Engineer: The target is a GYD domain-containing protein from the Terrabacteria group, possibly a single domain of it, and the binder is a 63-residue minibinder.

Target sequence: MPKYLFRVKLASEGLKGLLKEGAAARREVVERMVQSLDGRVESMYWAFGDDDVILTVELPGNTSAAAMGLVASASGGIRTNTVVLLTAEEIDEAVRQKVEYRAPGA

Starting binder: SVDEELQFLGLDTPEVRETLRKLRRLGRKYYEEGSEESKQEFLDAIDEFAAALKAAIAAKENN

Co-folded model of the target and the binder:
Amino acid sequence: MPKYLFRVKLASEGLKGLLKEGAAARREVVERMVQSLDGRVESMYWAFGDDDVILTVELPGNTSAAAMGLVASASGGIRTNTVVLLTAEEIDEAVRQKVEYRAPGA
Amino acid sequence: SVDEELQFLGLDTPEVRETLRKLRRLGRKYYEEGSEESKQEFLDAIDEFAAALKAAIAAKENN
């Protein structure tokens, strides 16, 4: 199953919700979102840095990953950035592909 | 915005729009109240919106 990284930033209303409910309750909300899209949470960590939460999930495909971002944004209090993750085997497959390039105006 | 992204992706069906409105309302309620009851209402709204999205995605892929 494809894997995705979600980089999460909390808005002030999302932070207020976290302070009332705690991180465990917020994990339950995230788990429900992912499960509703036929996915599974692989890892979830609260982070100190440019992002507030680092989340890795398995989802059926890119459309489901886009839907996950839409559900998260619609829930309010957070913003997400989605990164497709590839295994070493998938990278090897990509390297075997042929890509033709022709410089413009050459 | 979520509304603009849904339109761009062709996922803004009547059901998706209706469940989105409910999800926003119940999410705001949960963030303000923080009660177990408001949490369950919010979780149910997430399920409904996700189901509407899945249906819209499936319809688009089959057409």

What is the site like?

Analyst: It is mostly helical, mixing nonpolar target residues such as V29, M33, L70 and V71 with serines, glycines and charged side chains. The three-helix starting binder has no reliably predicted position on it. Every structure and binding effect here, however plausible, is computed rather than measured.

Engineer: Each step mutates the running best, initially the starting binder. Would I46A, in helix 3, leave it binding any differently?

Analyst: Yes, it is predicted to bind more weakly. Alanine removes most of a branched nonpolar side chain, but neither version has a dependable pose, so contacts cannot explain the loss.

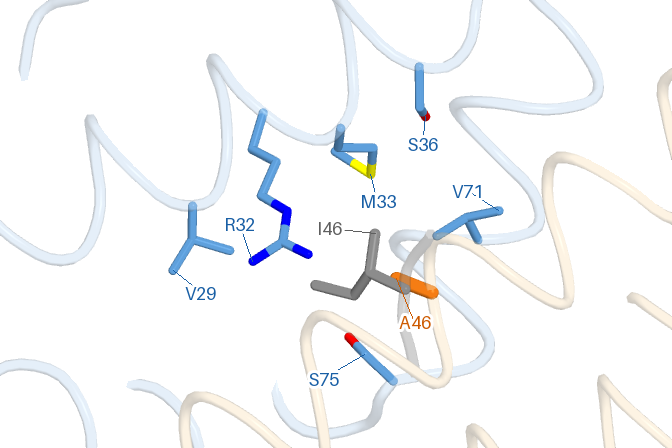
Binder mutation I46A, with the old side chain gray, the new one orange and target residues, including V29, R32 and M33, blue. These views use one predicted model apiece and draw its polar contacts as dashes; only those that persist from model to model count as bonds in the text.

Engineer: Should F42S, also in helix 3, be considered a gain-of-binding mutation?

Analyst: No, it loses predicted binding. An aromatic ring gives way to a small hydroxyl group, and the binder's placement is uncertain with either.

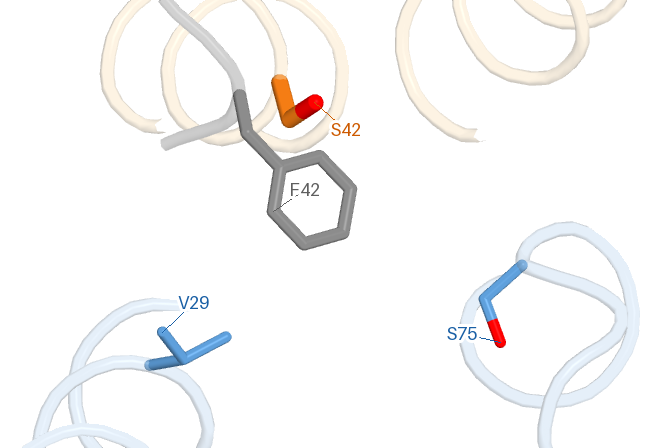
Binder mutation F42S with target V29 and S75.

Engineer: Are L43V and K54F, together in helix 3, likely to strengthen binding?

Analyst: No, they are expected to weaken it. One shortens a nonpolar side chain and the other trades a positive charge for a ring. With no trustworthy pose before or after, the cause is unclear.

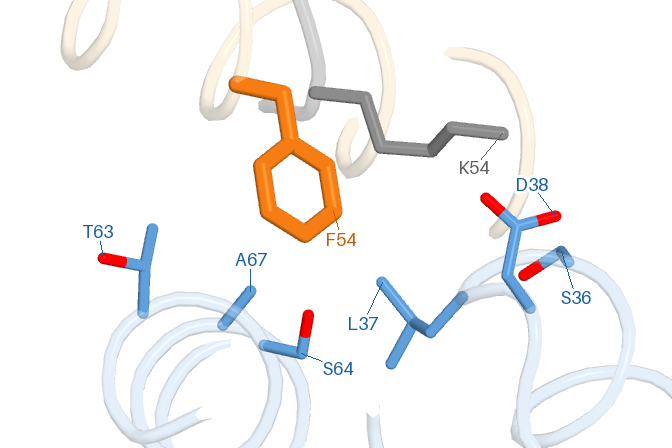
Binder mutation K54F with target residues including S36, L37 and D38.

Engineer: Is binding preserved, improved or reduced following F49R in helix 3?

Analyst: Reduced, in the prediction. A long, charged side chain replaces a hydrophobic ring, and the way the proteins meet stays unresolved.

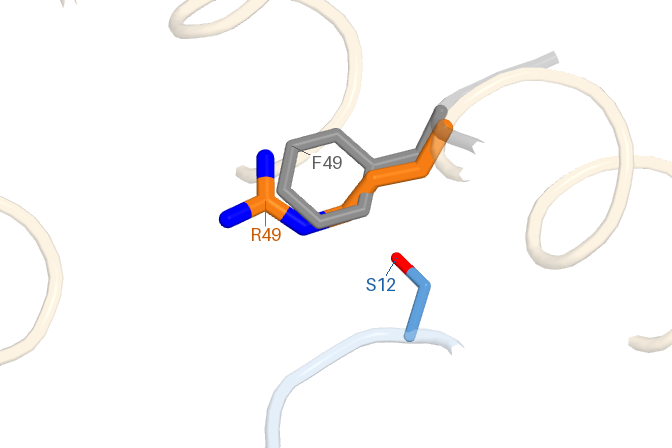
Binder mutation F49R with target S12, the old binder laid onto the new pose.

Engineer: Would L6T in helix 1 with Y30E in helix 2 make any difference?

Analyst: Yes, modelled binding is weaker. Both positions become smaller and more polar, but neither binder docks convincingly enough to show why that matters.

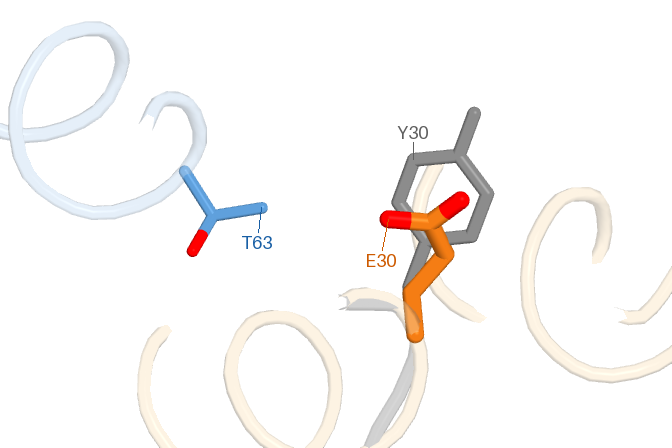
Binder mutation Y30E with target T63, the old binder laid onto the new pose.

Engineer: Do L11Y, in a loop, and D47E, in helix 3, count as a gain?

Analyst: No, computed binding falls. The loop acquires an aromatic ring and the acid lengthens by a carbon, with no reliable contacts to interpret.

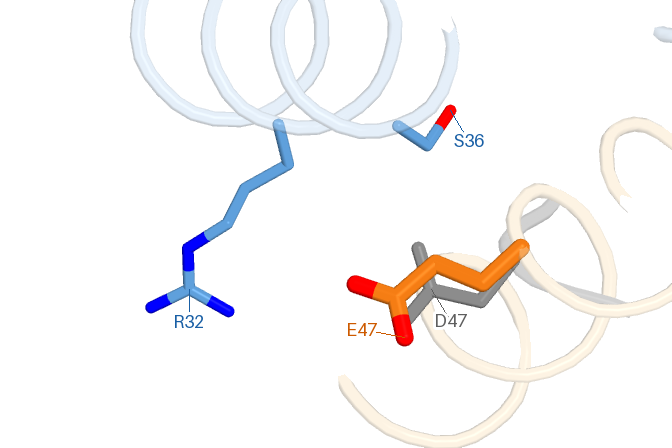
Binder mutation D47E with target R32 and S36.

Engineer: Is Y30H in helix 2 with D47Y in helix 3 likely to help?

Analyst: No, the pair is predicted to weaken binding. One ring shrinks and another replaces an acid, while the pose remains in doubt. The starting binder is still the running best.

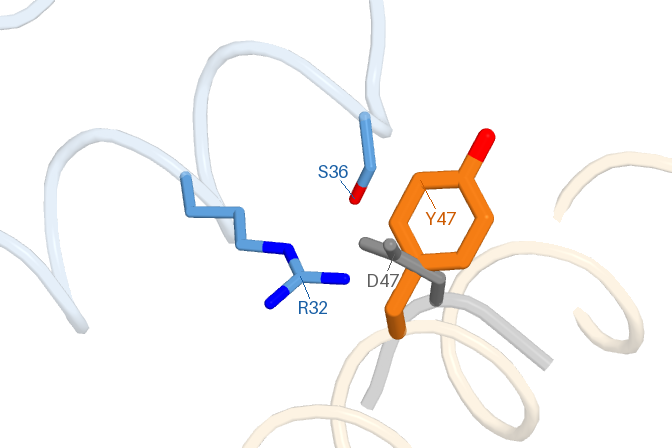
Binder mutation D47Y with target R32 and S36.

Engineer: How does binding fare following A50R in helix 3?

Analyst: It is predicted to be reduced. A methyl group becomes a bulky, positive side chain, and neither version settles into a credible pose.

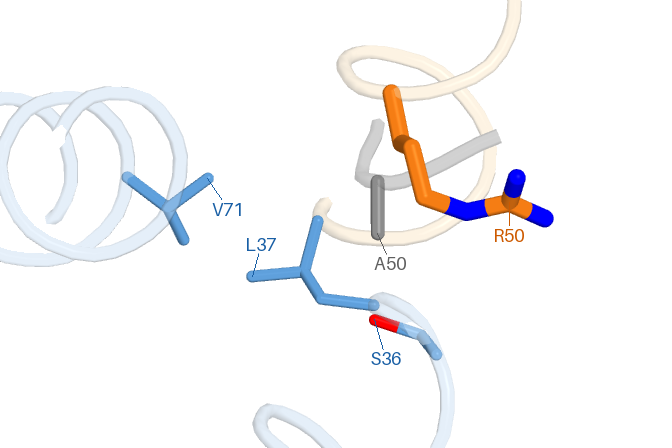
Binder mutation A50R with target S36, L37 and V71.

Engineer: Would A50S, at the same position, bind any differently from the running best?

Analyst: Yes, it is predicted to bind far more strongly, and it becomes the running best. The previously unplaced binder now has a defined pose, in which its S50 hydrogen-bonds to target S36 and rests against S36 and L37. Since alanine and arginine both do worse, the spot seems to suit a side chain that is both small and polar.

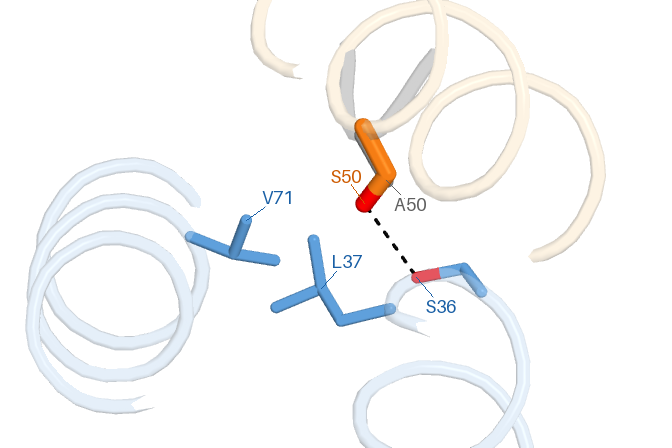
Binder mutation A50S with target S36, L37 and V71.

Engineer: Should L43F with F49S, both in helix 3, be considered a gain-of-binding variant?

Analyst: Yes, it gains predicted binding, and both mutations carry forward. Binder F43 lies against target E28, V29 and R32 as the leucine does, perhaps covering their nonpolar portions more fully. Binder S49 gives up the phenylalanine's contacts with target V71 and A74 and finds no stable partner.

Elsewhere, binder L6, L23 and Y31 pick up target L70, V71 and E21, respectively, while binder Y30, Y31 and D47 lose their packing against target E21, G76 and R32. Neither mutation can be credited alone.

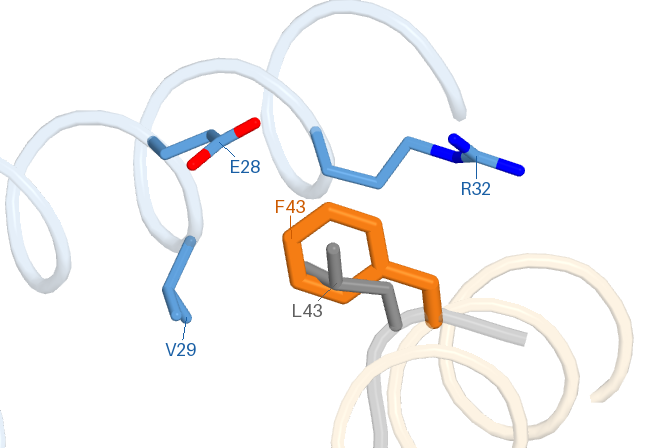
Binder mutation L43F with target E28, V29 and R32.

Engineer: Is G27N, in helix 2, likely to strengthen binding?

Analyst: No, it is predicted to be about neutral, so the running best keeps G27. The glycine only grazes target S75, whereas asparagine sits against it and hydrogen-bonds to its backbone and to target R26. Binder R24 also gains contact with S75, but binder F42 loses it. The new bonds may merely offset that loss and the cost of shedding water.

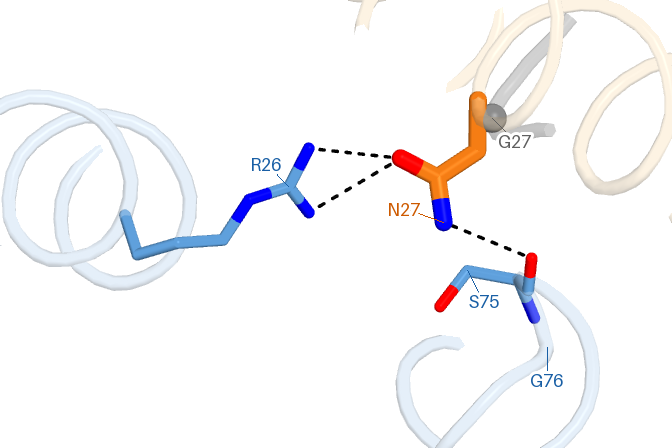
Binder mutation G27N with target R26, S75 and G76.

Engineer: Is binding preserved, improved or reduced following Y30R in helix 2 and L53Y in helix 3?

Analyst: Greatly reduced, by prediction, so neither stays. In the running best, Y30 brushes target E21, A25 and V29, and L53 nestles against target A67 and L70. With both mutations the binder can no longer be placed reliably, and this step cannot separate their effects.

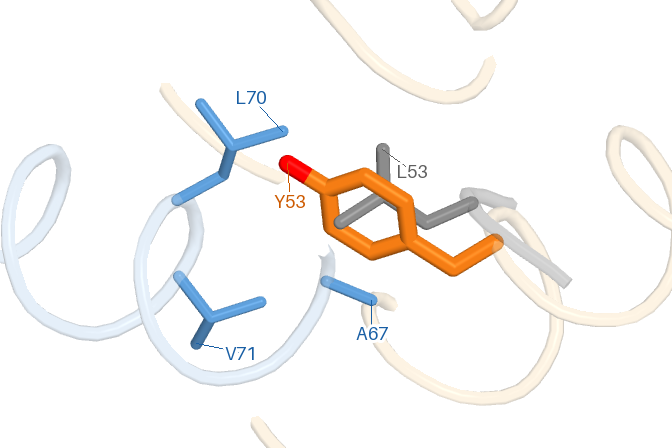
Binder mutation L53Y with target A67, L70 and V71.

Engineer: Would L53Y alone leave the binder binding any differently?

Analyst: Yes, predicted binding is far weaker, so L53 remains. Tyrosine keeps the leucine's contacts with target A67 and L70 and adds V71, yet binder V2, L6 and Y31 lose target A74, L70 and E21, respectively. The larger, hydroxyl-tipped ring may fit this nonpolar patch poorly and displace the rest of the binder.

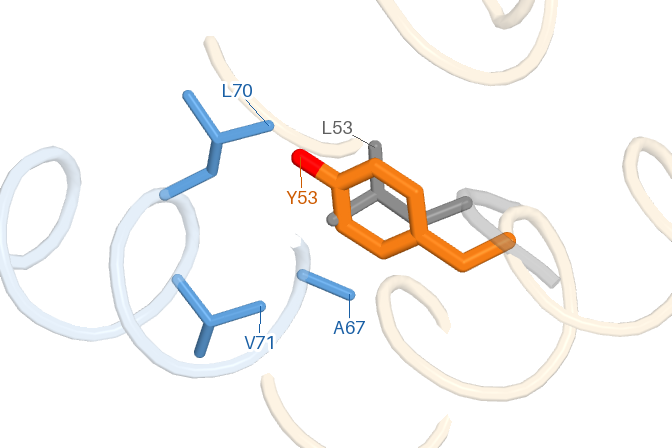
Binder mutation L53Y on its own, with target A67, L70 and V71.

Engineer: Does R24Y, in helix 2, qualify as a gain-of-binding mutation?

Analyst: No, it loses computed binding and is dropped. The arginine's salt bridge to target E13 gives way to tyrosine packing against target A74 and G76, and binder Y31 loses target E21. The ring apparently does not repay those losses, whether through missing charge or awkward shape.

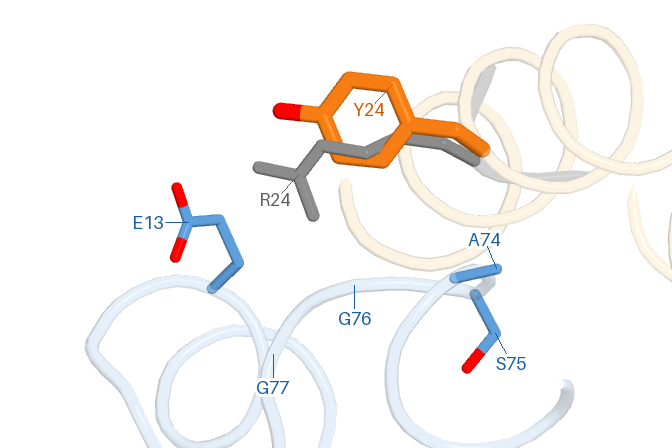
Binder mutation R24Y with target residues including E13, A74 and G76.

Engineer: Is K39N, in helix 3, likely to tighten binding?

Analyst: No, it is expected to weaken it, and K39 stays. The lysine lies along target E28 and forms a salt bridge with it, while the shorter, neutral asparagine only skims target E21. Binder Y31 shifts from target G17 and E21 to G14 and G77, binder V2 loses target A74, and the backbone of binder E33 gains a hydrogen bond to target K20. The lost charge pair is a plausible cause.

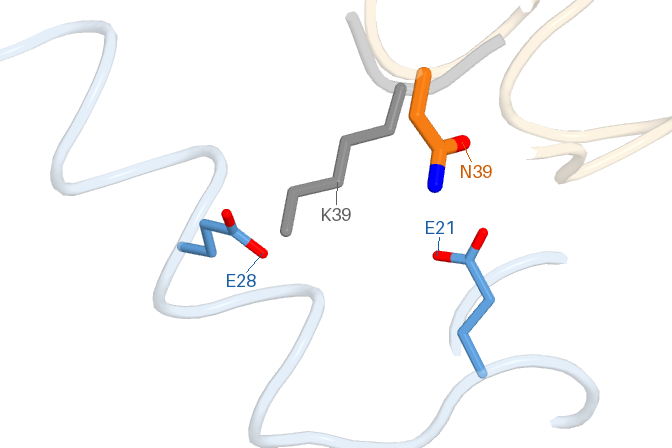
Binder mutation K39N with target E21 and E28.

Engineer: Is binding preserved, improved or reduced following R24G and Y31R, both in helix 2?

Analyst: Improved, in the prediction, and both join the running best. Binder G24 gives up the salt bridge to target E13 and only lightly meets A74 and S75. At binder position 31, tyrosine lies against target G17, E21 and R26. Arginine there keeps G17, takes over the E13 salt bridge, touches G76 and hydrogen-bonds to the backbone of S75 and G76.

Arginine's charged tip suits both an acid and backbone carbonyls, which may explain the gain, though neither mutation is tested alone.

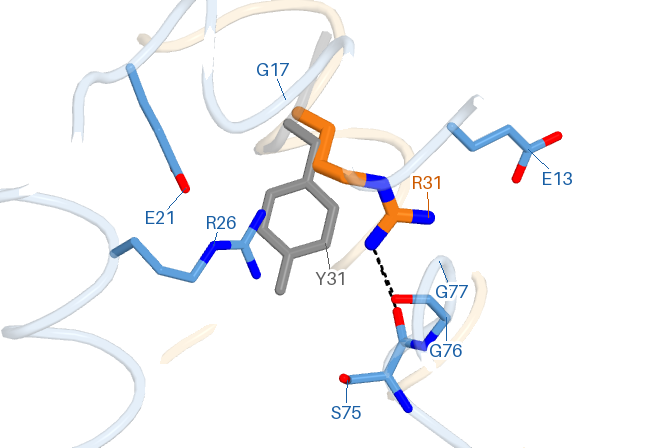
Binder mutation Y31R with target residues including E13, G17, S75 and G76.

Engineer: Would E5L in helix 1 with F43L in helix 3 change binding?

Analyst: Yes, modelled binding is weaker, so neither is kept. Binder position 5 touches target L70 either way, while leucine at 43 retains target V29 and R32 but loses E28. Binder Y30 gains a hydrogen bond to target E21, and binder R31 and D47 gain packing against target G77 and R32, respectively, but binder L23 loses target S75. Removing the ring may be the cost, although E5L could contribute.

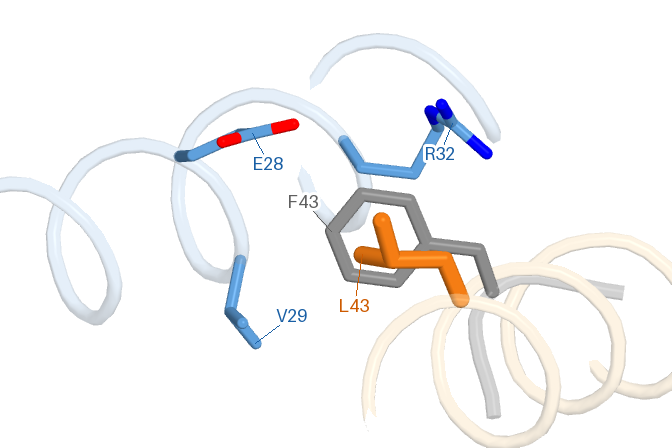
Binder mutation F43L with target E28, V29 and R32.

Engineer: Which design is best overall?

Analyst: The one carrying R24G, Y31R, L43F, F49S and A50S. It is predicted to bind far better than the start, with a confidently modelled interface.

Final binder: SVDEELQFLGLDTPEVRETLRKLGRLGRKYREEGSEESKQEFFDAIDESSAALKAAIAAKENN

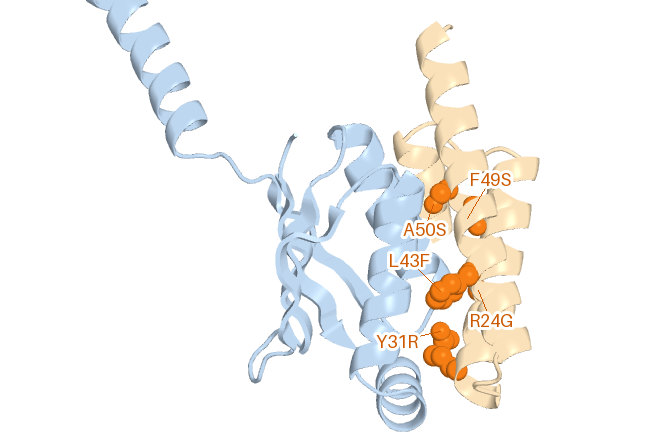
The whole final complex, with the target pale blue, the binder pale orange and side chains that differ from the start as orange spheres.

Engineer: What does this target want from a binder?

Analyst: The predictions favor broad nonpolar packing supported by well-placed polar groups. On binder helix 3, F42, F43 and I46 together cover target V29, R32 and M33, L53 meets target A67 and L70, and I57 meets target T63. From the other helices, binder V2, E5, L6, L20 and L23 lie along the target stretch from L70 to S75.

The clearest single preference is a small hydrogen-bonding side chain at binder position 50, facing target S36. The favored design also matches charges: binder R31, K39 and K54 pair with target E13, E28 and D38, and binder D47 with target R32. Binder R31 and K54 additionally bond to the target's backbone.

The predictions argue against arginine at binder position 50, tyrosine at 53 or 24, and asparagine at 39. They also suggest judging each mutation across the whole interface, because a new contact at one position can come with losses elsewhere.